The starting design was a 120-residue nanobody set against the strands and neighboring loops of small ribosomal subunit protein uS10. All structures and outcomes described here came from computation, and although plausible, none has been checked by experiment.

Target sequence: MSNQRIRIRLKSFDHRLIDQSSQEIVETAKRTGAQVCGPIPMPTRIERFNVLTSPHVNKDARDQYEIRTYKRLIDIVQPTDKTVDALMKLDLAAGVDVQIALG

Starting nanobody sequence: QVQLQESGGGLVQAGGSLRLSCAASGSIFSRMIIDWDRQAPGKQRELVATIYPGGETMYADSVKGRFTISRDNAKNTVYLQMNSLKPEDTAVYYCNALYIDEDDHAYDYWGQGTQVTVSS

Predicted starting complex, target first:
Amino acid sequence: MSNQRIRIRLKSFDHRLIDQSSQEIVETAKRTGAQVCGPIPMPTRIERFNVLTSPHVNKDARDQYEIRTYKRLIDIVQPTDKTVDALMKLDLAAGVDVQIALG
Amino acid sequence: QVQLQESGGGLVQAGGSLRLSCAASGSIFSRMIIDWDRQAPGKQRELVATIYPGGETMYADSVKGRFTISRDNAKNTVYLQMNSLKPEDTAVYYCNALYIDEDDHAYDYWGQGTQVTVSS
């Protein structure tokens, strides 16, 4: 059975961590001879919420906060057994969620 | 709801060219990842080419240099330009699309396929 593509989805609250982890994955896959596309930025999730700072503050004076979830996609085409082994041994930073799909 | 419709298949002599089209409905087209796959009788479905939202492309080794994938976001259409066709390229060609929303829900869309037949 031939695996034609490994699709890796990354997400993180920290754009520096996700870019570092993305680069490590890309470099690792390329060293095994696989063709790599990405990291491709996917739509960022933005959650916004308001926090009241004091009950006596002007209603127009509010703290607004946002949380951003950054996402990247990496496709690896025609991976070898060495590619899979290398990716499984890769030690990625905490704070980066990684999902891997074969197909 | 997104629907994909392939067109442009047909019968062509070896060495000839065809351009396949995959028309998508819906407003999310520009953010979709679009694949062309093919399946010949009795064989497993094979990835042919992929185009990403940023314009990057990827090709199977068997078609590299002969096929070109492209997209026109204004027309919500992906094209597969197939040059120097060989009898081995005979297959049903499918377009399929992946969209991942802000909440990481993945949505897969598939076309019905268009037949390409290359005669020697």

Residues are numbered sequentially along each chain, without an antibody numbering scheme. In the nanobody's CDR1, D35 formed a salt bridge with target R5. In CDR2, T50 hydrogen-bonded to target R5, Y52 lay against target C37, I40 and D75, and E56 and M58 met the target loop around C37.

CDR3 faced a largely basic surface. Its L98 rested on target R7 and its I100 on target R9 and M42, while the acidic run from D101 to D104 engaged target R9, K11, R45 and K71. Framework residues added hydrogen bonds to target Q4 and Q35.

Each round tested mutations of the nanobody against the template, the best design up to that point.

## Round 1: Y52W

Y52W was predicted to be strongly unfavorable for binding. The CDR2 tyrosine had fitted against target C37, I40 and D75 and hydrogen-bonded to D75, whereas the tryptophan variant could not be placed reliably. Tryptophan is aromatic too, but its larger ring and lack of a hydroxyl may have suited the site poorly.

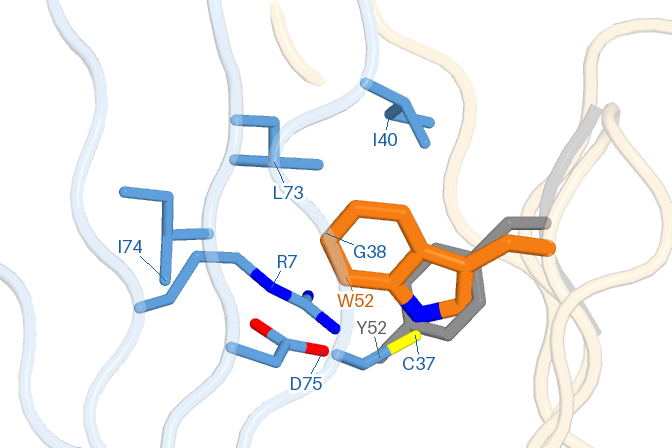
Y52W near target C37, I40 and D75, with the old side chain in gray, the new one in orange and target residues in blue. The close-ups each come from a single predicted structure, whose polar contacts are dashed; only those that persist from model to model count as bonds in the text.

## Round 2: M58R and L98E

With M58R in CDR2 and L98E in CDR3, predicted binding went down. Methionine had covered target Q35, V36, C37 and V77, and leucine had leaned on target R7. Both nonpolar side chains became charged, which can be costly in an interface, but the variant's position was uncertain and neither mutation could be blamed alone.

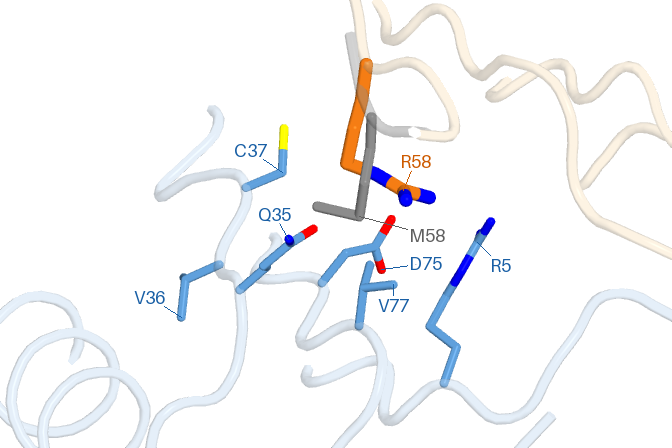
M58R beside target Q35, V36, C37 and V77.

## Round 3: I33L and D35Q

The predicted change in binding for I33L with D35Q, both in CDR1, was a decrease. I33 had only grazed target R7 and L73, while D35 had paired with target R5. No dependable arrangement emerged for the variant. Neutral glutamine cannot form that salt bridge, though the leucine may also have contributed to the loss.

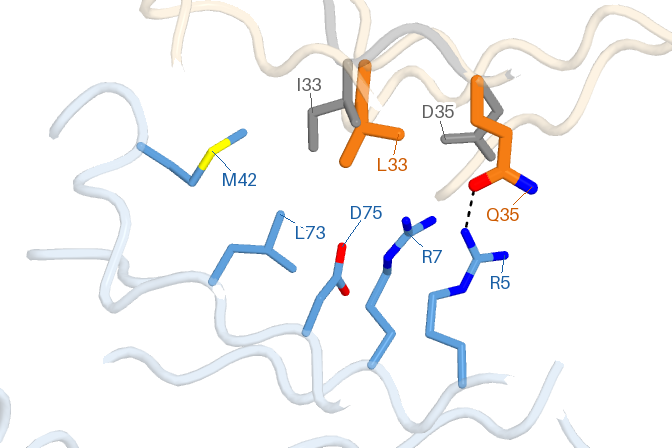
I33L and D35Q near target R5, R7 and L73.

## Round 4: D108Y

For D108Y, the prediction was that binding stayed about flat. Neither aspartate nor tyrosine at this CDR3 position kept up a contact with the target, which probably explains why so great a change in size and charge mattered so little. The template kept D108.

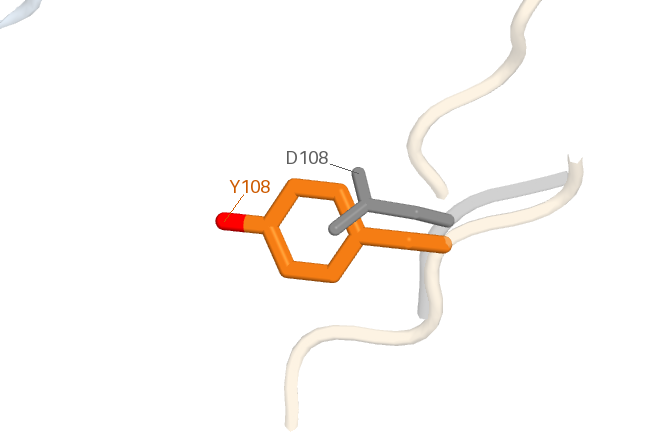
D108Y, with no target residue close enough to be drawn.

## Round 5: D101N

D101N made predicted binding little different. The CDR3 aspartate had hydrogen-bonded through its backbone to target K71, and asparagine only brushed that lysine. Neither the bond nor the charge appeared essential, perhaps because the nanobody's E102 and D104 also engaged K71. The mutation was not adopted.

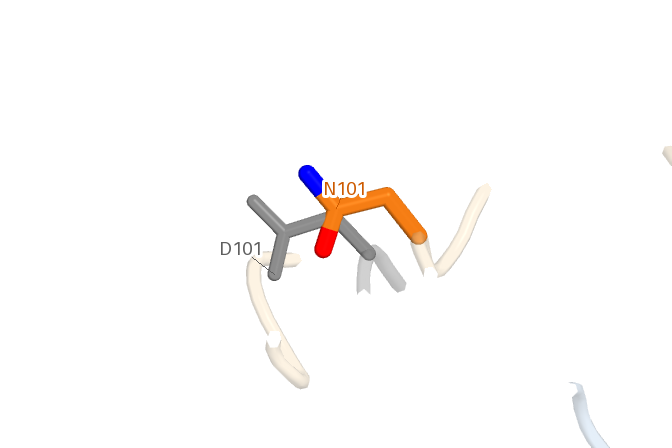
D101N, with no target residue near enough to appear.

## Round 6: Y52N

Y52N was computed to be unfavorable for binding. Asparagine still reached target I40 but gave up the contacts with C37 and D75, and the nanobody's T50 lost its hydrogen bond to target R5. New contacts, from nanobody I33 to target I40 and nanobody D35 to target R7, did not compensate. A short polar side chain seemed unable to span the site as tyrosine had.

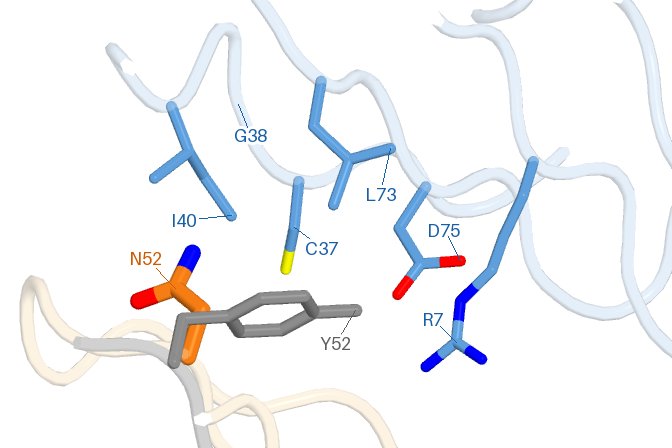
Y52N among target R7, C37, I40 and D75.

## Round 7: R31K and D35R

When R31K and D35R were made in CDR1, modelled binding fell. R31 had lain at the fringe of the interface near target P43, and its replacement kept the charge. D35R put a positive charge where aspartate had paired with target R5, so repulsion was a plausible cause. However, the variant had no trustworthy placement and the mutations were not separated.

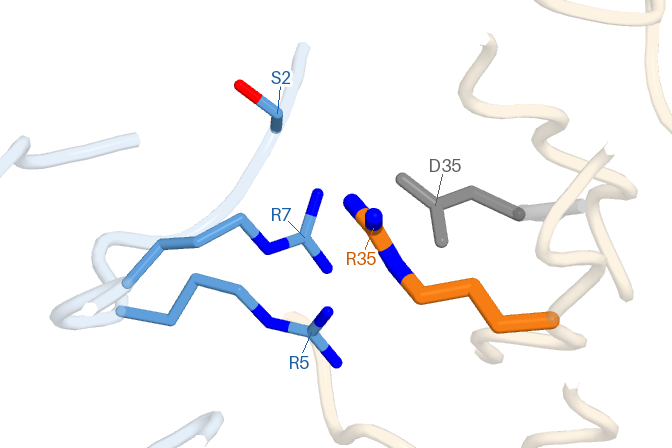
D35R near target S2, R5 and R7.

## Round 8: Y52R

The expected effect of Y52R on binding was a large decrease. Arginine could in principle pair with target D75, tyrosine's hydrogen-bond partner, yet the model settled on no clear complex. A flexible, charged chain was probably a poor substitute for a ring against target C37 and I40, particularly with target R7 nearby.

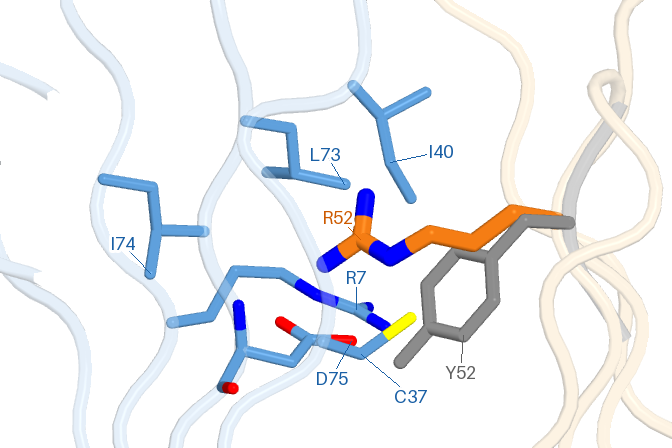
Y52R, laid onto the template's pose, near target R7, C37, I40 and D75.

## Round 9: Y52G

For Y52G, predicted binding was sharply down. Glycine removed both the ring that had met target C37 and I40 and the hydroxyl available to D75, and the variant's placement was unresolved. Since trimming the side chain had failed as well as enlarging it, the site appeared to need a particular fit.

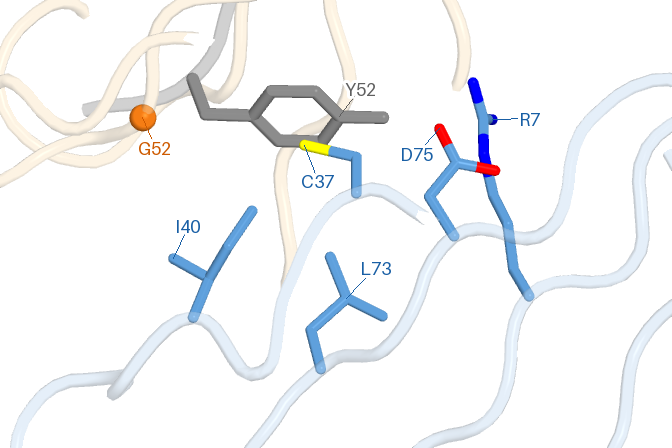
Y52G facing target C37, I40 and D75.

## Round 10: M58G

M58G made predicted binding stronger. Methionine's contacts with target Q35, V36, C37 and V77 dwindled to a light touch on Q35 and C37, while the nanobody's E56 gained a hydrogen bond to the backbone of target G38. Removing bulk may have let CDR2 settle better against this loop, a reading consistent with the earlier loss in the variant carrying the long R58. The M58G design became the template.

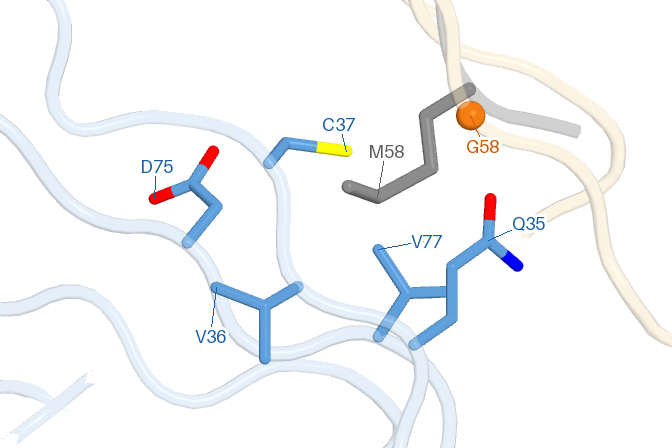
M58G beside target Q35, V36, C37 and V77.

## Round 11: I33L

I33L, now tested alone, was predicted to be unfavorable for binding. Where isoleucine had skimmed target R7 and L73, leucine pressed against R7, and the nanobody's E56 gained contact with target I40. These added contacts did not explain the decline. The β-branched isoleucine may have supported the local shape of the nanobody better.

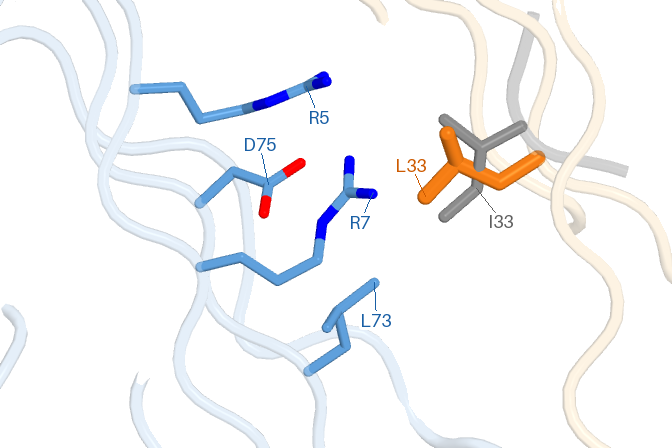
I33L near target R7 and L73.

## Round 12: Y52L and Y59F

With Y52L and Y59F in CDR2, predicted binding dropped steeply. Leucine kept the contacts with target C37 and I40 but lost those with D75, including the hydrogen bond. F59 preserved Y59's backbone hydrogen bond to target Q35, and nanobody D35 gained a salt bridge with target R7. The earlier rounds made position 52 the likelier cause, suggesting that nonpolar contact alone was insufficient, although Y59F was not tested separately.

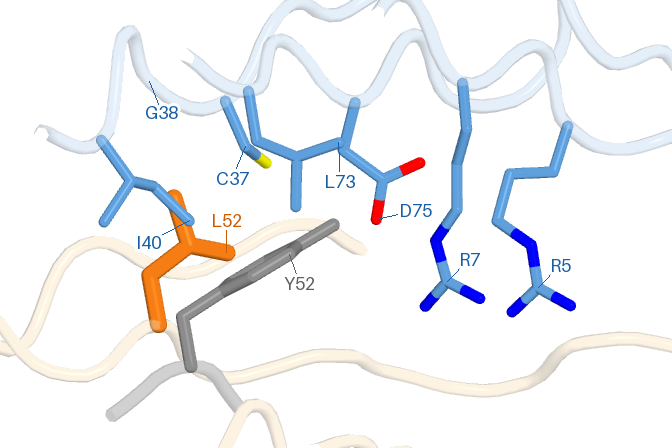
Y52L among target C37, I40 and D75.

## Round 13: Y52E

The computed change in binding for Y52E was a large decrease, and the variant could not be positioned with any certainty. Glutamate would bring a negative charge toward target D75, where tyrosine had offered a hydrogen bond, and would cover target C37 and I40 less well than a ring.

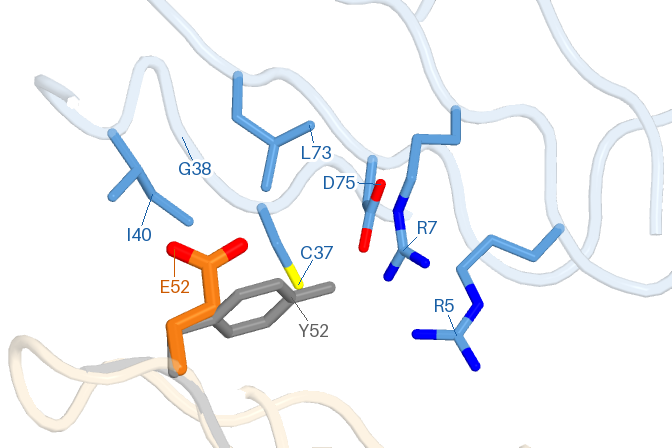
Y52E, overlaid on the template's pose, near target C37, I40 and D75.

## Round 14: I100V

For I100V, binding was predicted to be down. The CDR3 isoleucine had reached both target R9 and M42, but valine, one carbon shorter, retained only M42. The nanobody's D104 also lost its backbone hydrogen bond to R9. The extra carbon may have helped seat the loop, so I100 stayed.

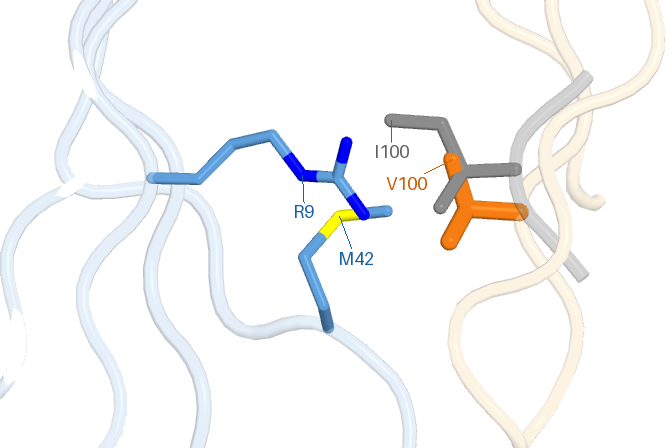
I100V beside target R9 and M42.

## Round 15: Y52R

Y52R, this time on the template carrying G58, made predicted binding much weaker. Tyrosine's contacts with target C37, I40 and D75 again gave way to an ill-defined complex. Removing the nearby methionine had evidently not made this site more tolerant of arginine.

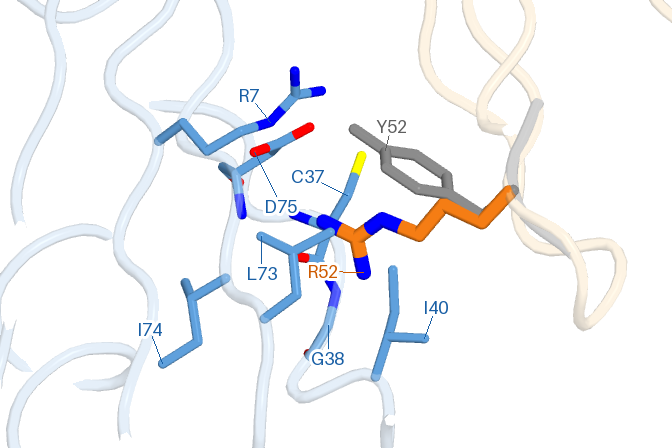
Y52R, superimposed on the template's pose, near target R7, C37, I40 and D75.

## Round 16: E56Q and T57A

E56Q with T57A, both in CDR2, was predicted to be favorable for binding. Glutamine kept glutamate's contact with target C37 and its hydrogen bond to the G38 backbone, and alanine, like threonine, only skirted target Q35 and C37. Farther along, framework D61 gained a backbone hydrogen bond to target Q78. A neutral amide may have suited this uncharged stretch of the target, or the smaller alanine may have eased the fit, but their shares could not be separated. Both mutations entered the template.

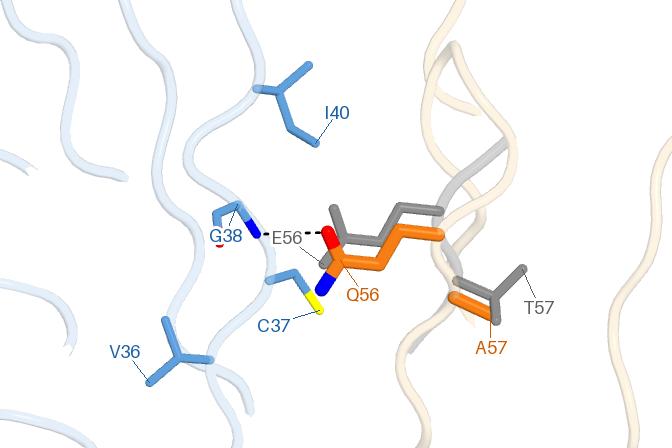
E56Q and T57A beside target V36, C37, G38 and I40.

## Round 17: I33L

When I33L was made in the updated template, modelled binding went down. This time leucine turned a glancing contact with target L73 into a firm one, while nanobody Y52 also reached L73 and nanobody Q56 reached target I40. As in round 11, the added contacts left the loss unexplained, and I33 was retained.

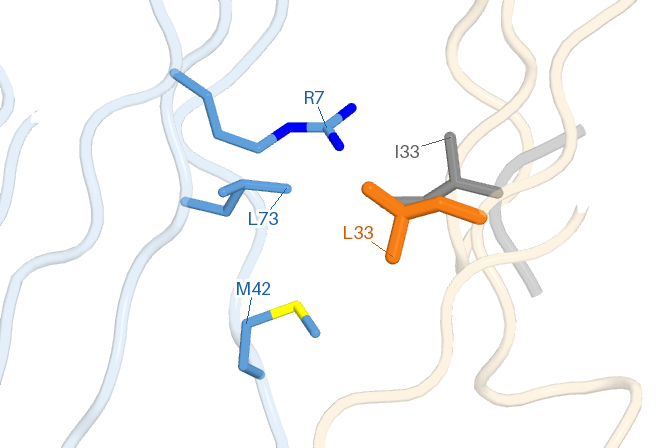
I33L near target R7, M42 and L73.

## Round 18: A106D

The predicted change in binding for A106D was an increase. The CDR3 alanine had made no lasting contact with the target, whereas aspartate formed a salt bridge with target R9. That arginine lost its contact with nanobody I100 and its hydrogen bond to the backbone of nanobody D104, but a charged partner apparently outweighed both. A106D was carried forward.

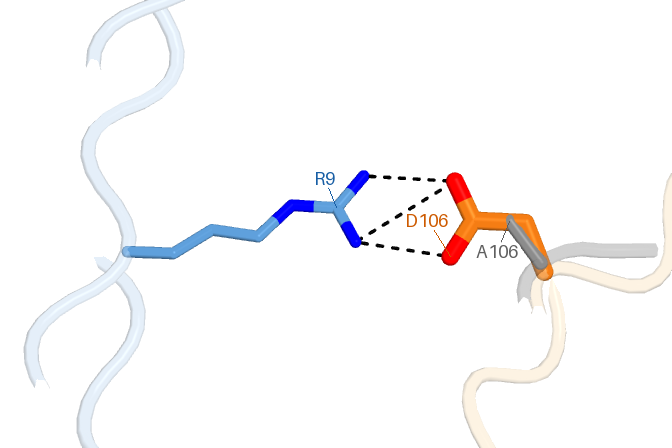
A106D beside target R9.

## Round 19: D103E

For D103E, predicted binding was essentially flat. The CDR3 aspartate had formed a salt bridge with target R45, while the longer glutamate made only slight contact with target R45 and K71. Keeping a negative charge near this basic patch may have mattered more than the exact pairing. The template kept D103.

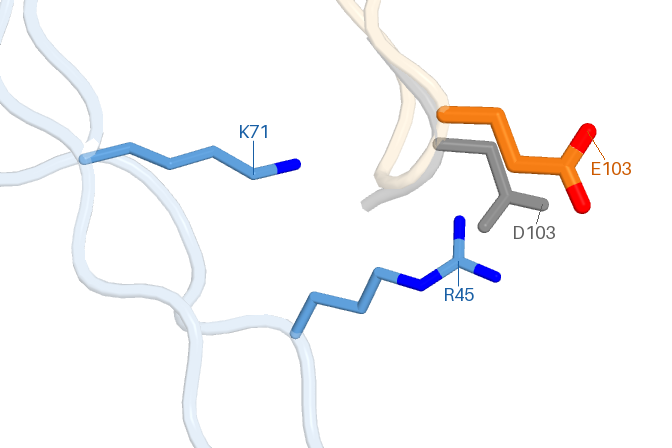
D103E near target R45 and K71.

## The final design and what the target wants

The best design was the template from round 18, carrying E56Q, T57A, M58G and A106D. It was predicted to bind far better than the starting nanobody, although its modelled interface was only moderately certain.

Final nanobody sequence: QVQLQESGGGLVQAGGSLRLSCAASGSIFSRMIIDWDRQAPGKQRELVATIYPGGQAGYADSVKGRFTISRDNAKNTVYLQMNSLKPEDTAVYYCNALYIDEDDHDYDYWGQGTQVTVSS

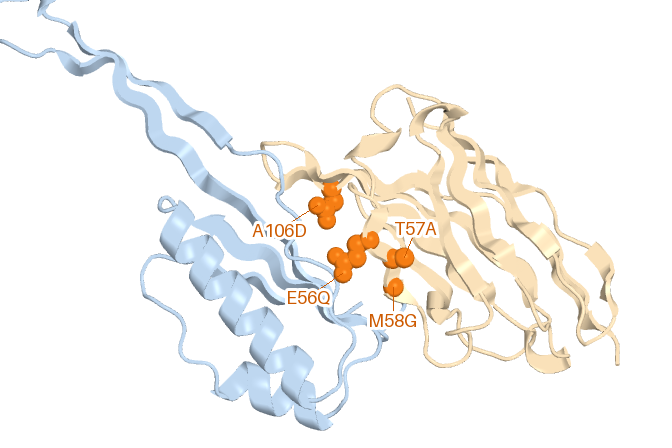
The whole final complex, with the target in pale blue, the nanobody in pale orange and the side chains that differ from the start as orange spheres.

Above all, the predictions favored tyrosine at nanobody position 52, with a ring to lie against target C37 and I40 and a hydroxyl for target D75. Every replacement tried there, whether larger, smaller, aliphatic or charged, was part of a design with weaker predicted binding. Beside the target loop from Q35 to G38, they favored a trimmed CDR2, with glycine at 58 and the pairing of Q56 with A57. In the final model, Q56 hydrogen-bonded to the backbone of target V36 and G38, while the backbones of nanobody Y59 and D61 bonded to target Q35 and Q78.

Across the target's basic strands, the predictions favored acidic partners. Nanobody D106 paired with target R9, D104 with K11 and K71, and D103 with R45, though glutamate served about as well at 103. Nanobody D35, supported by T50, held target R5, and both designs that replaced it fared worse, each with a second mutation present. Isoleucine was preferred to valine at nanobody position 100, against target M42, and to leucine at 33, while the changes tried at 101 and 108 made little difference.

The changes to avoid, on these predictions, were replacing Y52, shortening I100, exchanging I33 for leucine and, more tentatively, restoring bulk at 58 or removing the charge at 35. More contact was not a reliable guide, since I33L added contacts and lowered predicted binding, while M58G gave some up and raised it.